Biochemist: What surface of the target does this nanobody cover?

Structural biologist: A patch of helix, strand and loop on the RQC P-site tRNA stabilizing factor from Clostridia, where hydrophobic side chains lie among charged ones. All structures and binding effects we discuss are computed, not measured.

Biochemist: The target sequence is: MRIDKYLKVSRLIKRRTLANEACEQGRVKINGKTAKPSSEVNVGDIIEIQFGNSLTKVEVTSVAEHVTKAGSKEMYIIK

The starting nanobody, our first baseline, is: QVQLVETGGGLVQAGGSLRLSCAASGNGIDILFMGWYRQAPGKQRELVAAIIGDSAEEYADSVQGRFTISRDNAKNAVYLQMNSLTPEDTAVYFCNAVLVSVSNKTQFYEYWGQGTQVTVSS

The predicted pose of the binder on its target:
Amino acid sequence: MRIDKYLKVSRLIKRRTLANEACEQGRVKINGKTAKPSSEVNVGDIIEIQFGNSLTKVEVTSVAEHVTKAGSKEMYIIK
Amino acid sequence: QVQLVETGGGLVQAGGSLRLSCAASGNGIDILFMGWYRQAPGKQRELVAAIIGDSAEEYADSVQGRFTISRDNAKNAVYLQMNSLTPEDTAVYFCNAVLVSVSNKTQFYEYWGQGTQVTVSS
Repeated sequence: MRIDKYLKVSRLIKRRTLANEACEQGRVKINGKTAKPSSEVNVGDIIEIQFGNSLTKVEVTSVAEHVTKAGSKEMYIIK
Repeated sequence: QVQLVETGGGLVQAGGSLRLSCAASGNGIDILFMGWYRQAPGKQRELVAAIIGDSAEEYADSVQGRFTISRDNAKNAVYLQMNSLTPEDTAVYFCNAVLVSVSNKTQFYEYWGQGTQVTVSS
């Protein structure tokens, strides 16, 4: 699954266009490596998101494409 | 122009509770991150709690289980319920938000509140 889609489906970023832009600005890393919007996300990956002074770190636990709002919380573990 | 307005600080006895509020004033904004940092005298500013995206919650290890963050999307506001307070929680608490304008979705903006003092006496 693309990282920009993953961030939207997991509801870590509200809109796919914002997820894409966060990647384009270098705010998103997968396993320590800066992600492109098209970068692939796999279960077990560590995603870091830099918003201003805050660094949010999650471990990917699911990459399902069709999830409910409640199910989106099961897609990651906040680290 | 966006402003963050913090309320709810003050003096409390150890073991007590406080509730902080922060609202973003402004129209046509999407909030990506909103939460609370704190800074004690002589220390670096540290993240306390935040809401990321729709419902993801992040907490500092030192406050996990004692503090609860919540959000009111209609008001662009977050609230921090602080329970079981100790003197080590004494600090200035700053609201922080990262957002985009609906009219300029390519620009990410970061805003800070003025800070509100929380003092926990033993």

Numbering runs sequentially along each chain, with no antibody scheme. What does the nanobody edit V100N do, in CDR3?

Structural biologist: It is predicted to be harmless, with no gain either, so the baseline stays. Asn rests against the target's Leu18 as Val did, suggesting that this contact tolerates a small polar side chain.

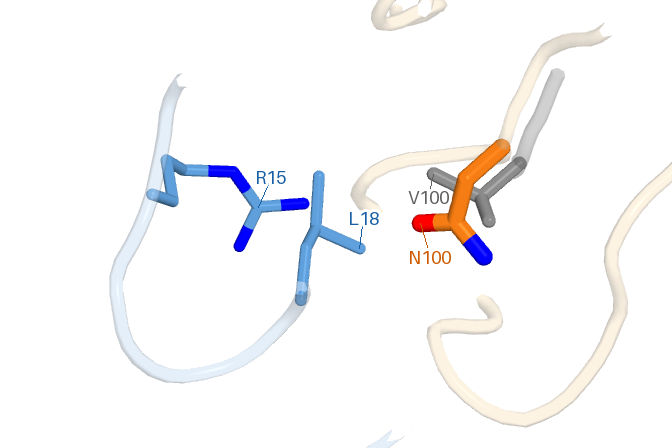
V100N near the target's Arg15 and Leu18, with the old side chain gray, the new one orange and target residues blue. Dashes in these pictures mark polar contacts in a single prediction; a bond that most other predictions lack is treated as absent in the text.

Biochemist: What about L32F and F33Y in CDR1, with I52L in CDR2?

Structural biologist: That mutant is expected to reduce affinity and is dropped. The original residues meet the target's Leu18, Phe51, Ser54 and Thr56. Larger rings might crowd this patch, but the mutant cannot be placed reliably, so its contacts are unknown.

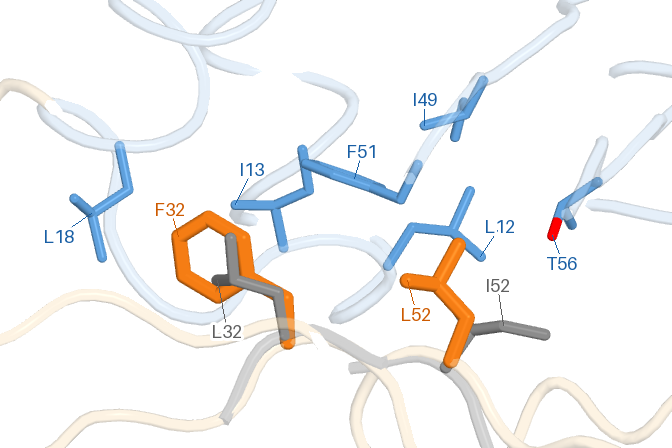
I52L and L32F near the target's Leu18, Phe51 and Thr56.

Biochemist: And I31P and F33L in CDR1, with D54A in CDR2?

Structural biologist: They are predicted to be harmful, so we keep the baseline. The binder's Asp54 forms a salt bridge and a backbone hydrogen bond with the target's Arg11. Ala cannot supply the charge, though without a trustworthy model of this complex I cannot single it out.

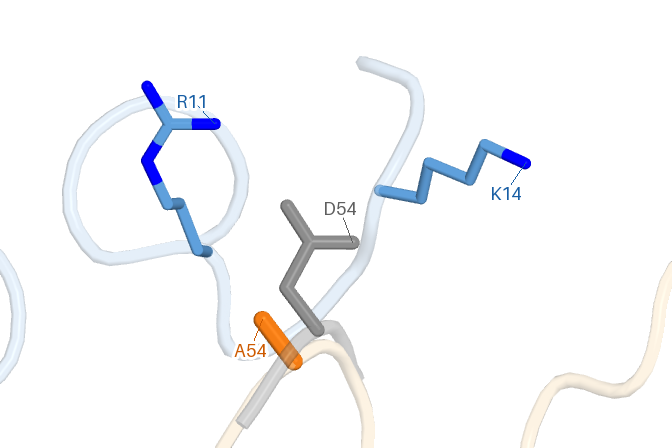
D54A beside the target's Arg11 and Lys14.

Biochemist: Suppose CDR1 takes D30S, I31V and L32Y.

Structural biologist: Affinity is expected to fall, and the edits are discarded. Ser30 gives up Asp's salt bridges to the target's Lys14 and Arg15, and Val31 makes no lasting contact. Tyr32 keeps the target's Phe51 and reaches Ile13 and Thr56, but leaves Leu18. The lost charge pairing may outweigh those additions.

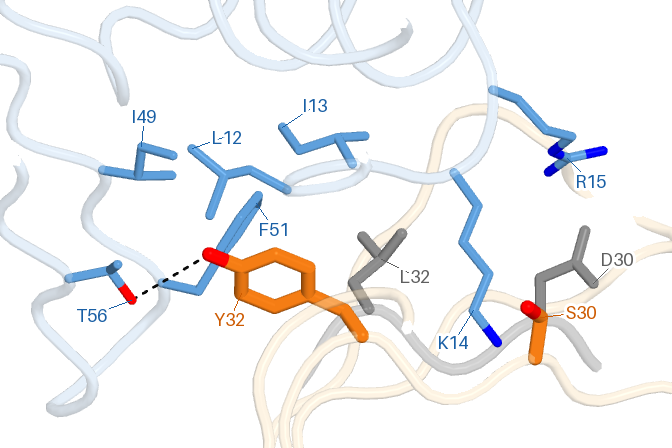
L32Y and D30S with the target's Ile13, Lys14, Arg15, Phe51 and Thr56.

Biochemist: How do S55D and E58Q in CDR2 fare with T106K in CDR3?

Structural biologist: Together they are predicted to be helpful, and become the baseline. Where Ser only grazed the target's Lys73, Asp55 lies against it and forms a salt bridge with Lys69. Gln58 settles onto the target's Ile78, which Glu only brushed. Lys106 keeps the backbone hydrogen bond to the target's Gln25 and adds contact with Glu21. Better charge matching is plausible, but no edit is isolated.

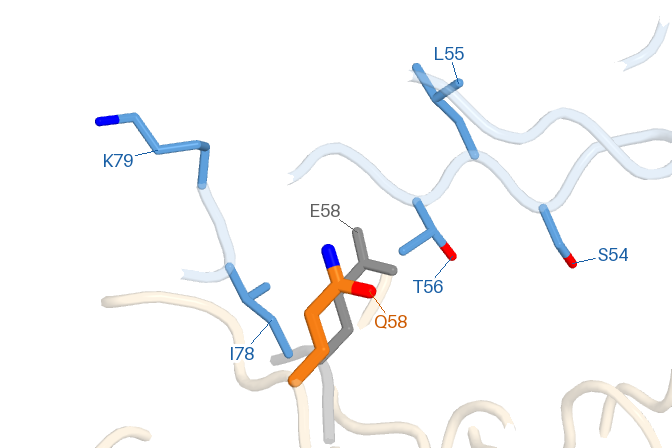
E58Q near the target's Leu55, Thr56 and Ile78.

Biochemist: From there, what of G53R and D55S in CDR2, with E110G in CDR3?

Structural biologist: A large reduction in affinity is expected, so the baseline stands. No dependable pose emerges. Chemically, Ser55 cannot keep the salt bridge to the target's Lys69, Gly110 has no side chain to offer its Asn53, and Arg53 brings bulk and positive charge toward its Arg11 and Lys14.

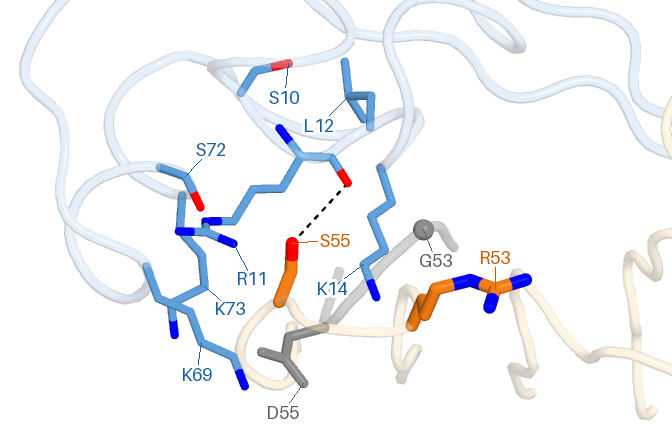
D55S and G53R with the target's Arg11, Lys14, Lys69 and Lys73.

Biochemist: What does F33M do alone?

Structural biologist: This one is predicted to be harmless but no better, and is not kept. Met touches the target's Ser54 just as Phe does in the baseline, so the aromatic ring appears dispensable.

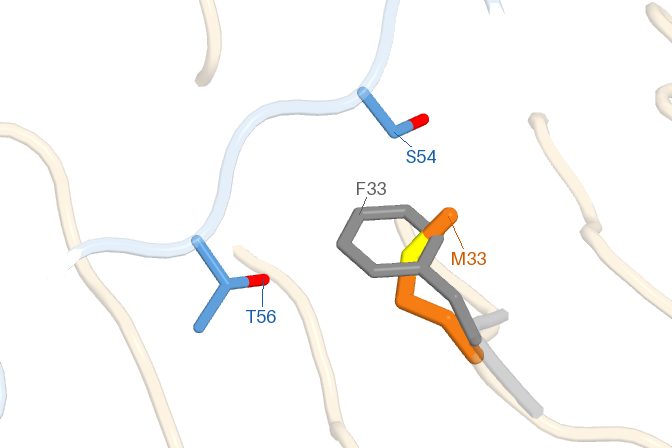
F33M beside the target's Ser54 and Thr56.

Biochemist: And G53M alone?

Structural biologist: It is predicted to be very harmful, and Gly stays. Gly lies lightly against the target's Arg11, Leu12 and Lys14, while Met presses into Arg11, Leu12 and Ile13. The binder's Ile31 and Asp54 lose their backbone hydrogen bonds to the target's Lys14 and Arg11. I infer that a side chain here disturbs the close approach of the backbones.

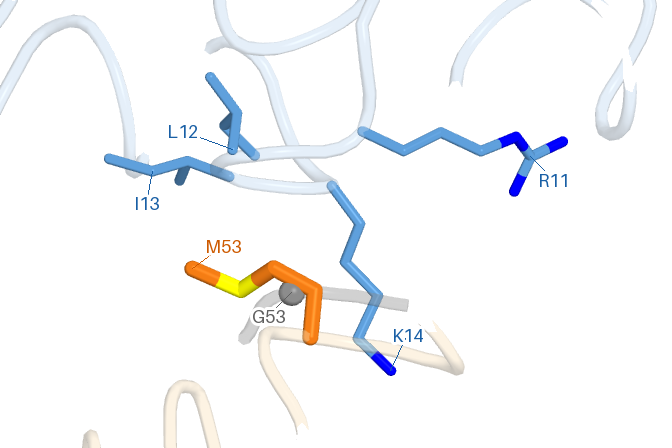
G53M against the target's Arg11, Leu12, Ile13 and Lys14.

Biochemist: How about L32I, in CDR1?

Structural biologist: Ile is expected to reduce affinity, so Leu remains. Both isomers meet the target's Phe51, and the only loss is elsewhere, between the binder's Asp55 and the target's Lys73. Side-chain shape may matter, but the contacts do not really explain the result.

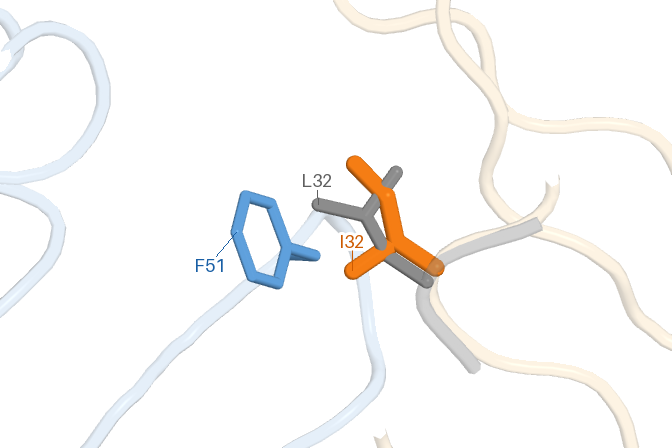
L32I next to the target's Phe51.

Biochemist: What happens next door with F33N?

Structural biologist: Affinity is expected to be greatly enhanced, making this the new baseline. Phe merely leaned on the target's Ser54; Asn hydrogen-bonds to it, while the binder's Asn96 gives up its own bond there. The binder's Asp30 also gains a salt bridge to the target's Lys14, and Gln58 a hydrogen bond to the backbone of the target's Leu55. A small amide seems to suit that serine better than either Phe or Met.

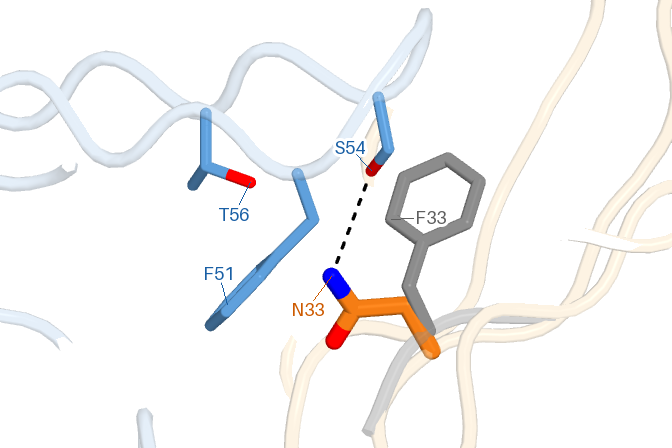
F33N with the target's Phe51, Ser54 and Thr56.

Biochemist: Now take I31Q, D54V and V98E, one in each CDR.

Structural biologist: The set is predicted to be strongly harmful and is rejected. Gln31 loses the backbone bond to the target's Lys14, and Val54 keeps the backbone bond to Arg11 but not the salt bridge. Glu98 stays on the target's Phe51 and bonds to Gly52 and Ser54, yet the binder's Asn33 and Tyr37 lose their hydrogen bonds. Putting a charge beside Phe51 may also be costly.

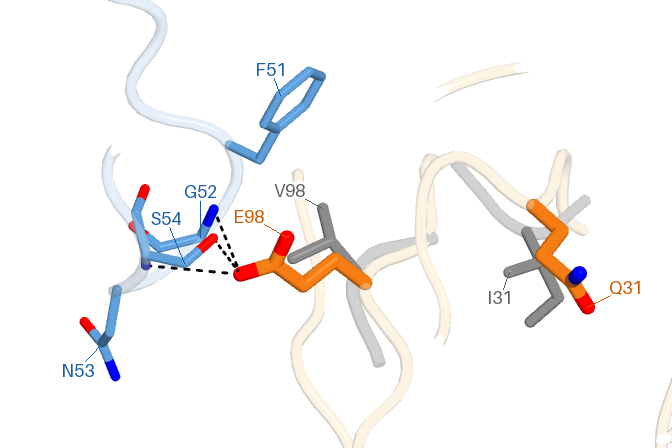
V98E and I31Q, with the target's Phe51, Gly52, Asn53 and Ser54.

Biochemist: What about D30E in CDR1, with S101F and K105Y in CDR3?

Structural biologist: These are expected to enhance affinity, and all are carried forward. Lys105 sat near the target's Arg15, positive against positive; Tyr hydrogen-bonds to that arginine and lies along it and Leu18. Glu30 keeps the Arg15 salt bridge but lets go of Lys14, and position 101 has no persistent contact before or after. The binder's Lys106 also gains a salt bridge to the target's Glu21. Credit belongs to the set.

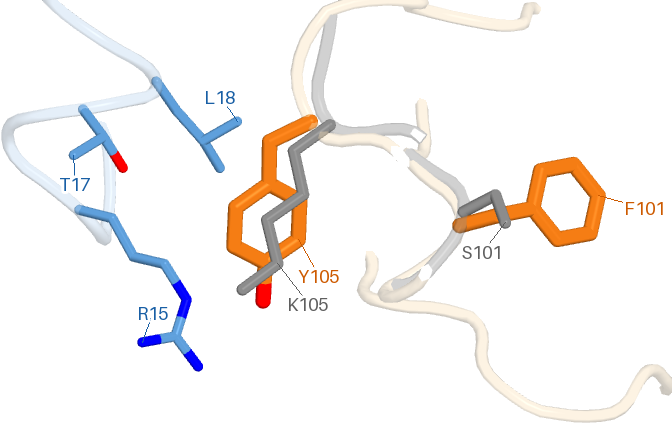
K105Y and S101F near the target's Arg15, Thr17 and Leu18.

Biochemist: What if Y105R follows?

Structural biologist: It is predicted to be harmless, leaving the baseline as it is. Arg still lies along the target's Arg15 and Leu18, although the hydrogen bond goes, like charges meet again, and the binder's Lys106 loses its salt bridge. Covering that surface may therefore matter more than charge or the hydroxyl.

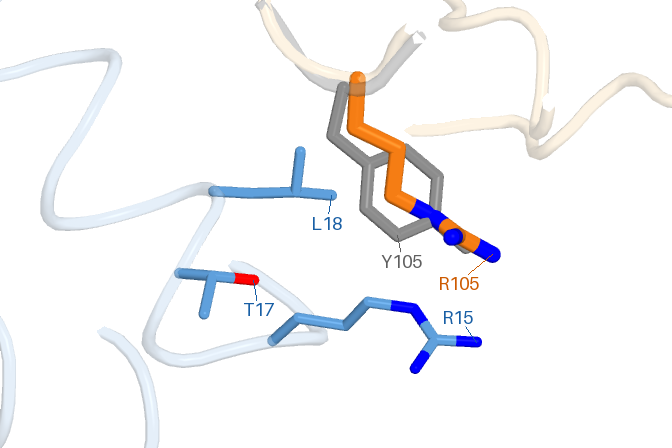
Y105R beside the target's Arg15, Thr17 and Leu18.

Biochemist: And G53S in CDR2, with K106T and F108W in CDR3?

Structural biologist: A steep drop in affinity is expected, so none is kept. Ser53 bonds to the backbone of the target's Arg11, but the binder's Asp54 loses its backbone bond there, as it did with Met53. Thr106 surrenders the target's Glu21 salt bridge and Gln25 hydrogen bond. Trp108, though larger than Phe, retains the target's Ala22, Arg27 and Phe51 while losing Leu18, Glu21 and Gln25.

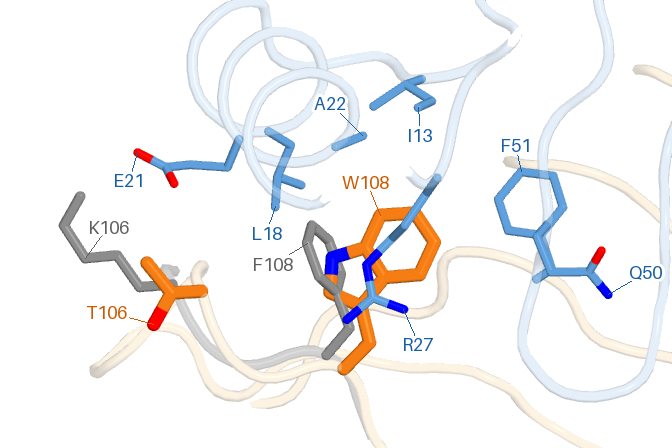
F108W and K106T among the target's Leu18, Glu21, Ala22, Arg27 and Phe51.

Biochemist: How does Q58F in CDR2 do with K106L and F108N?

Structural biologist: This mutant is predicted to be very harmful and is set aside. Asn108 has no stable contact where Phe bridged the target's helix and Phe51, plausibly the main cost. However, Leu106 also forfeits the polar bonds to the target's Glu21 and Gln25, and Phe58 keeps Ile78 but loses the bond to Leu55.

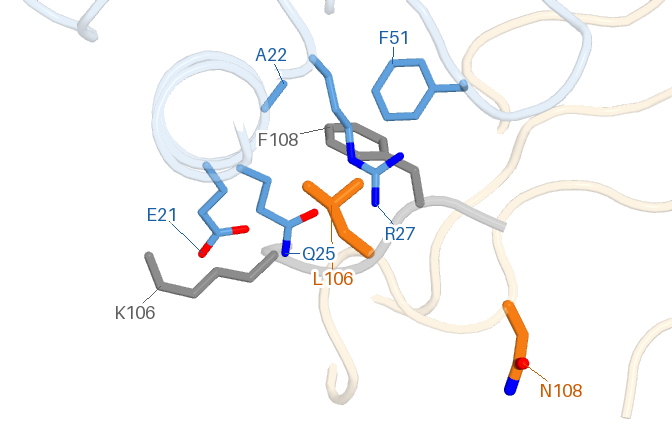
F108N and K106L near the target's Glu21, Gln25, Arg27 and Phe51, with the old binder laid onto the new pose.

Biochemist: Consider A56G in CDR2, with F101P and Y105L in CDR3.

Structural biologist: They are expected to reduce affinity, and the baseline holds. Without Ala's methyl group, Gly56 only skims the target's Tyr76. Leu105 keeps the target's Leu18 but leaves Arg15, which both Tyr and Arg covered. Pro101, like Phe, stays off the target, though it could alter the loop.

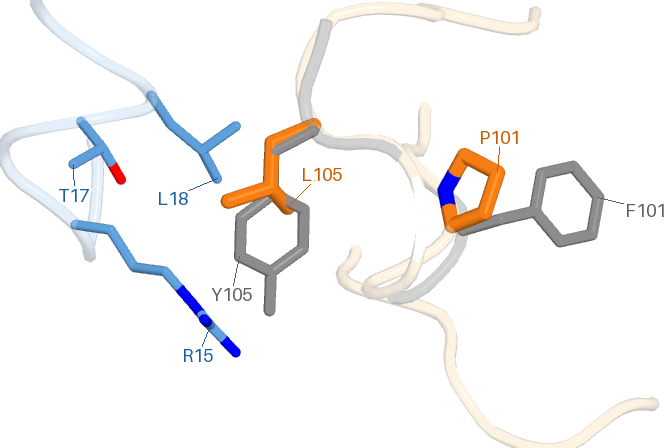
Y105L and F101P near the target's Arg15, Thr17 and Leu18.

Biochemist: What of N33M, D55S and V98Q, across the three CDRs?

Structural biologist: They are predicted to be severely harmful, so they are not adopted. Met33 trades the hydrogen bond to the target's Ser54 for contact with Phe51, consistent with the earlier preference for Asn. Ser55 bonds to the target's Tyr76 but loses the Lys69 salt bridge. Gln98 still meets Phe51, with a polar group where Val was hydrophobic.

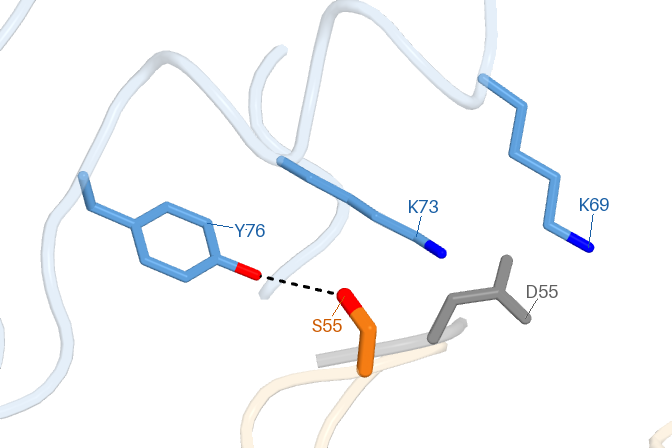
D55S with the target's Lys69, Lys73 and Tyr76.

Biochemist: And G53K and A56S in CDR2, with N96L in CDR3?

Structural biologist: Affinity is expected to fall sharply, and the baseline is retained. The pose is too uncertain to read. In the baseline, Ala56 rests on the target's Tyr76 and Asn96 just brushes its Ser54. I suspect Lys53, given what Met alone does there, but cannot separate the edits.

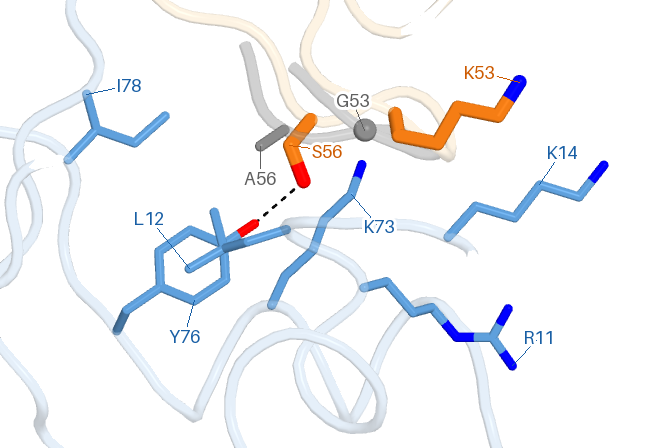
A56S and G53K with the target's Arg11, Lys14, Lys73 and Tyr76.

Biochemist: Which design comes out best overall?

Structural biologist: The one carrying D30E, F33N, S55D, E58Q, S101F, K105Y and T106K. Its interface is modelled with confidence, and its predicted affinity is far above that of the start.

Its sequence is: QVQLVETGGGLVQAGGSLRLSCAASGNGIEILNMGWYRQAPGKQRELVAAIIGDDAEQYADSVQGRFTISRDNAKNAVYLQMNSLTPEDTAVYFCNAVLVFVSNYKQFYEYWGQGTQVTVSS

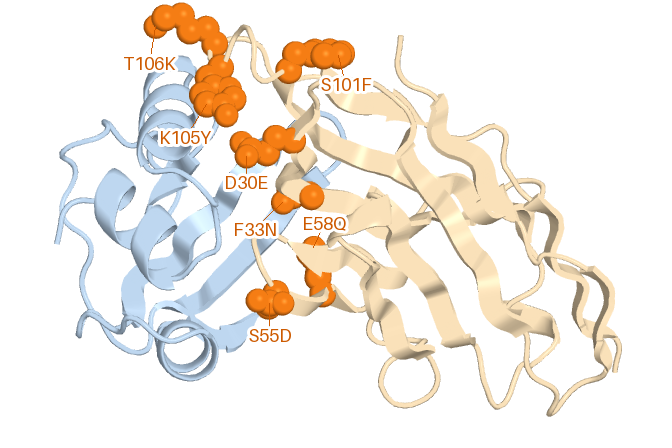
The final complex, with the target pale blue, the binder pale orange and side chains that differ from the start as orange spheres.

Biochemist: So what does this target want from a binder?

Structural biologist: The predictions favor a hydrophobic center, with the binder's Leu32, Val98 and Phe108 around the target's Phe51, and its Ala56 on the target's Tyr76. Around that, they favor acidic residues at binder positions 30, 54 and 55, facing the target's Arg15, Arg11 and Lys69, and Lys106 opposite its Glu21. Position 105 appears to want a large side chain spanning the target's Arg15 and Leu18. Much of this rests on grouped edits.

The clearest single preference is Asn33, hydrogen-bonding to the target's Ser54. The binder's Gln58 bonds to the target's Leu55 backbone, while Glu110 and the framework's Tyr37 and Trp112 hold its Asn53. Position 100 accepts Val or Asn.

Above all, the predictions favor keeping the binder's Gly53, since every mutant with a side chain there fares much worse. They also argue against Ile at 32 and, less directly, against removing the acidic partners, making position 98 polar or replacing Phe108. Extra contacts appear to be a poor trade when they displace established hydrogen bonds.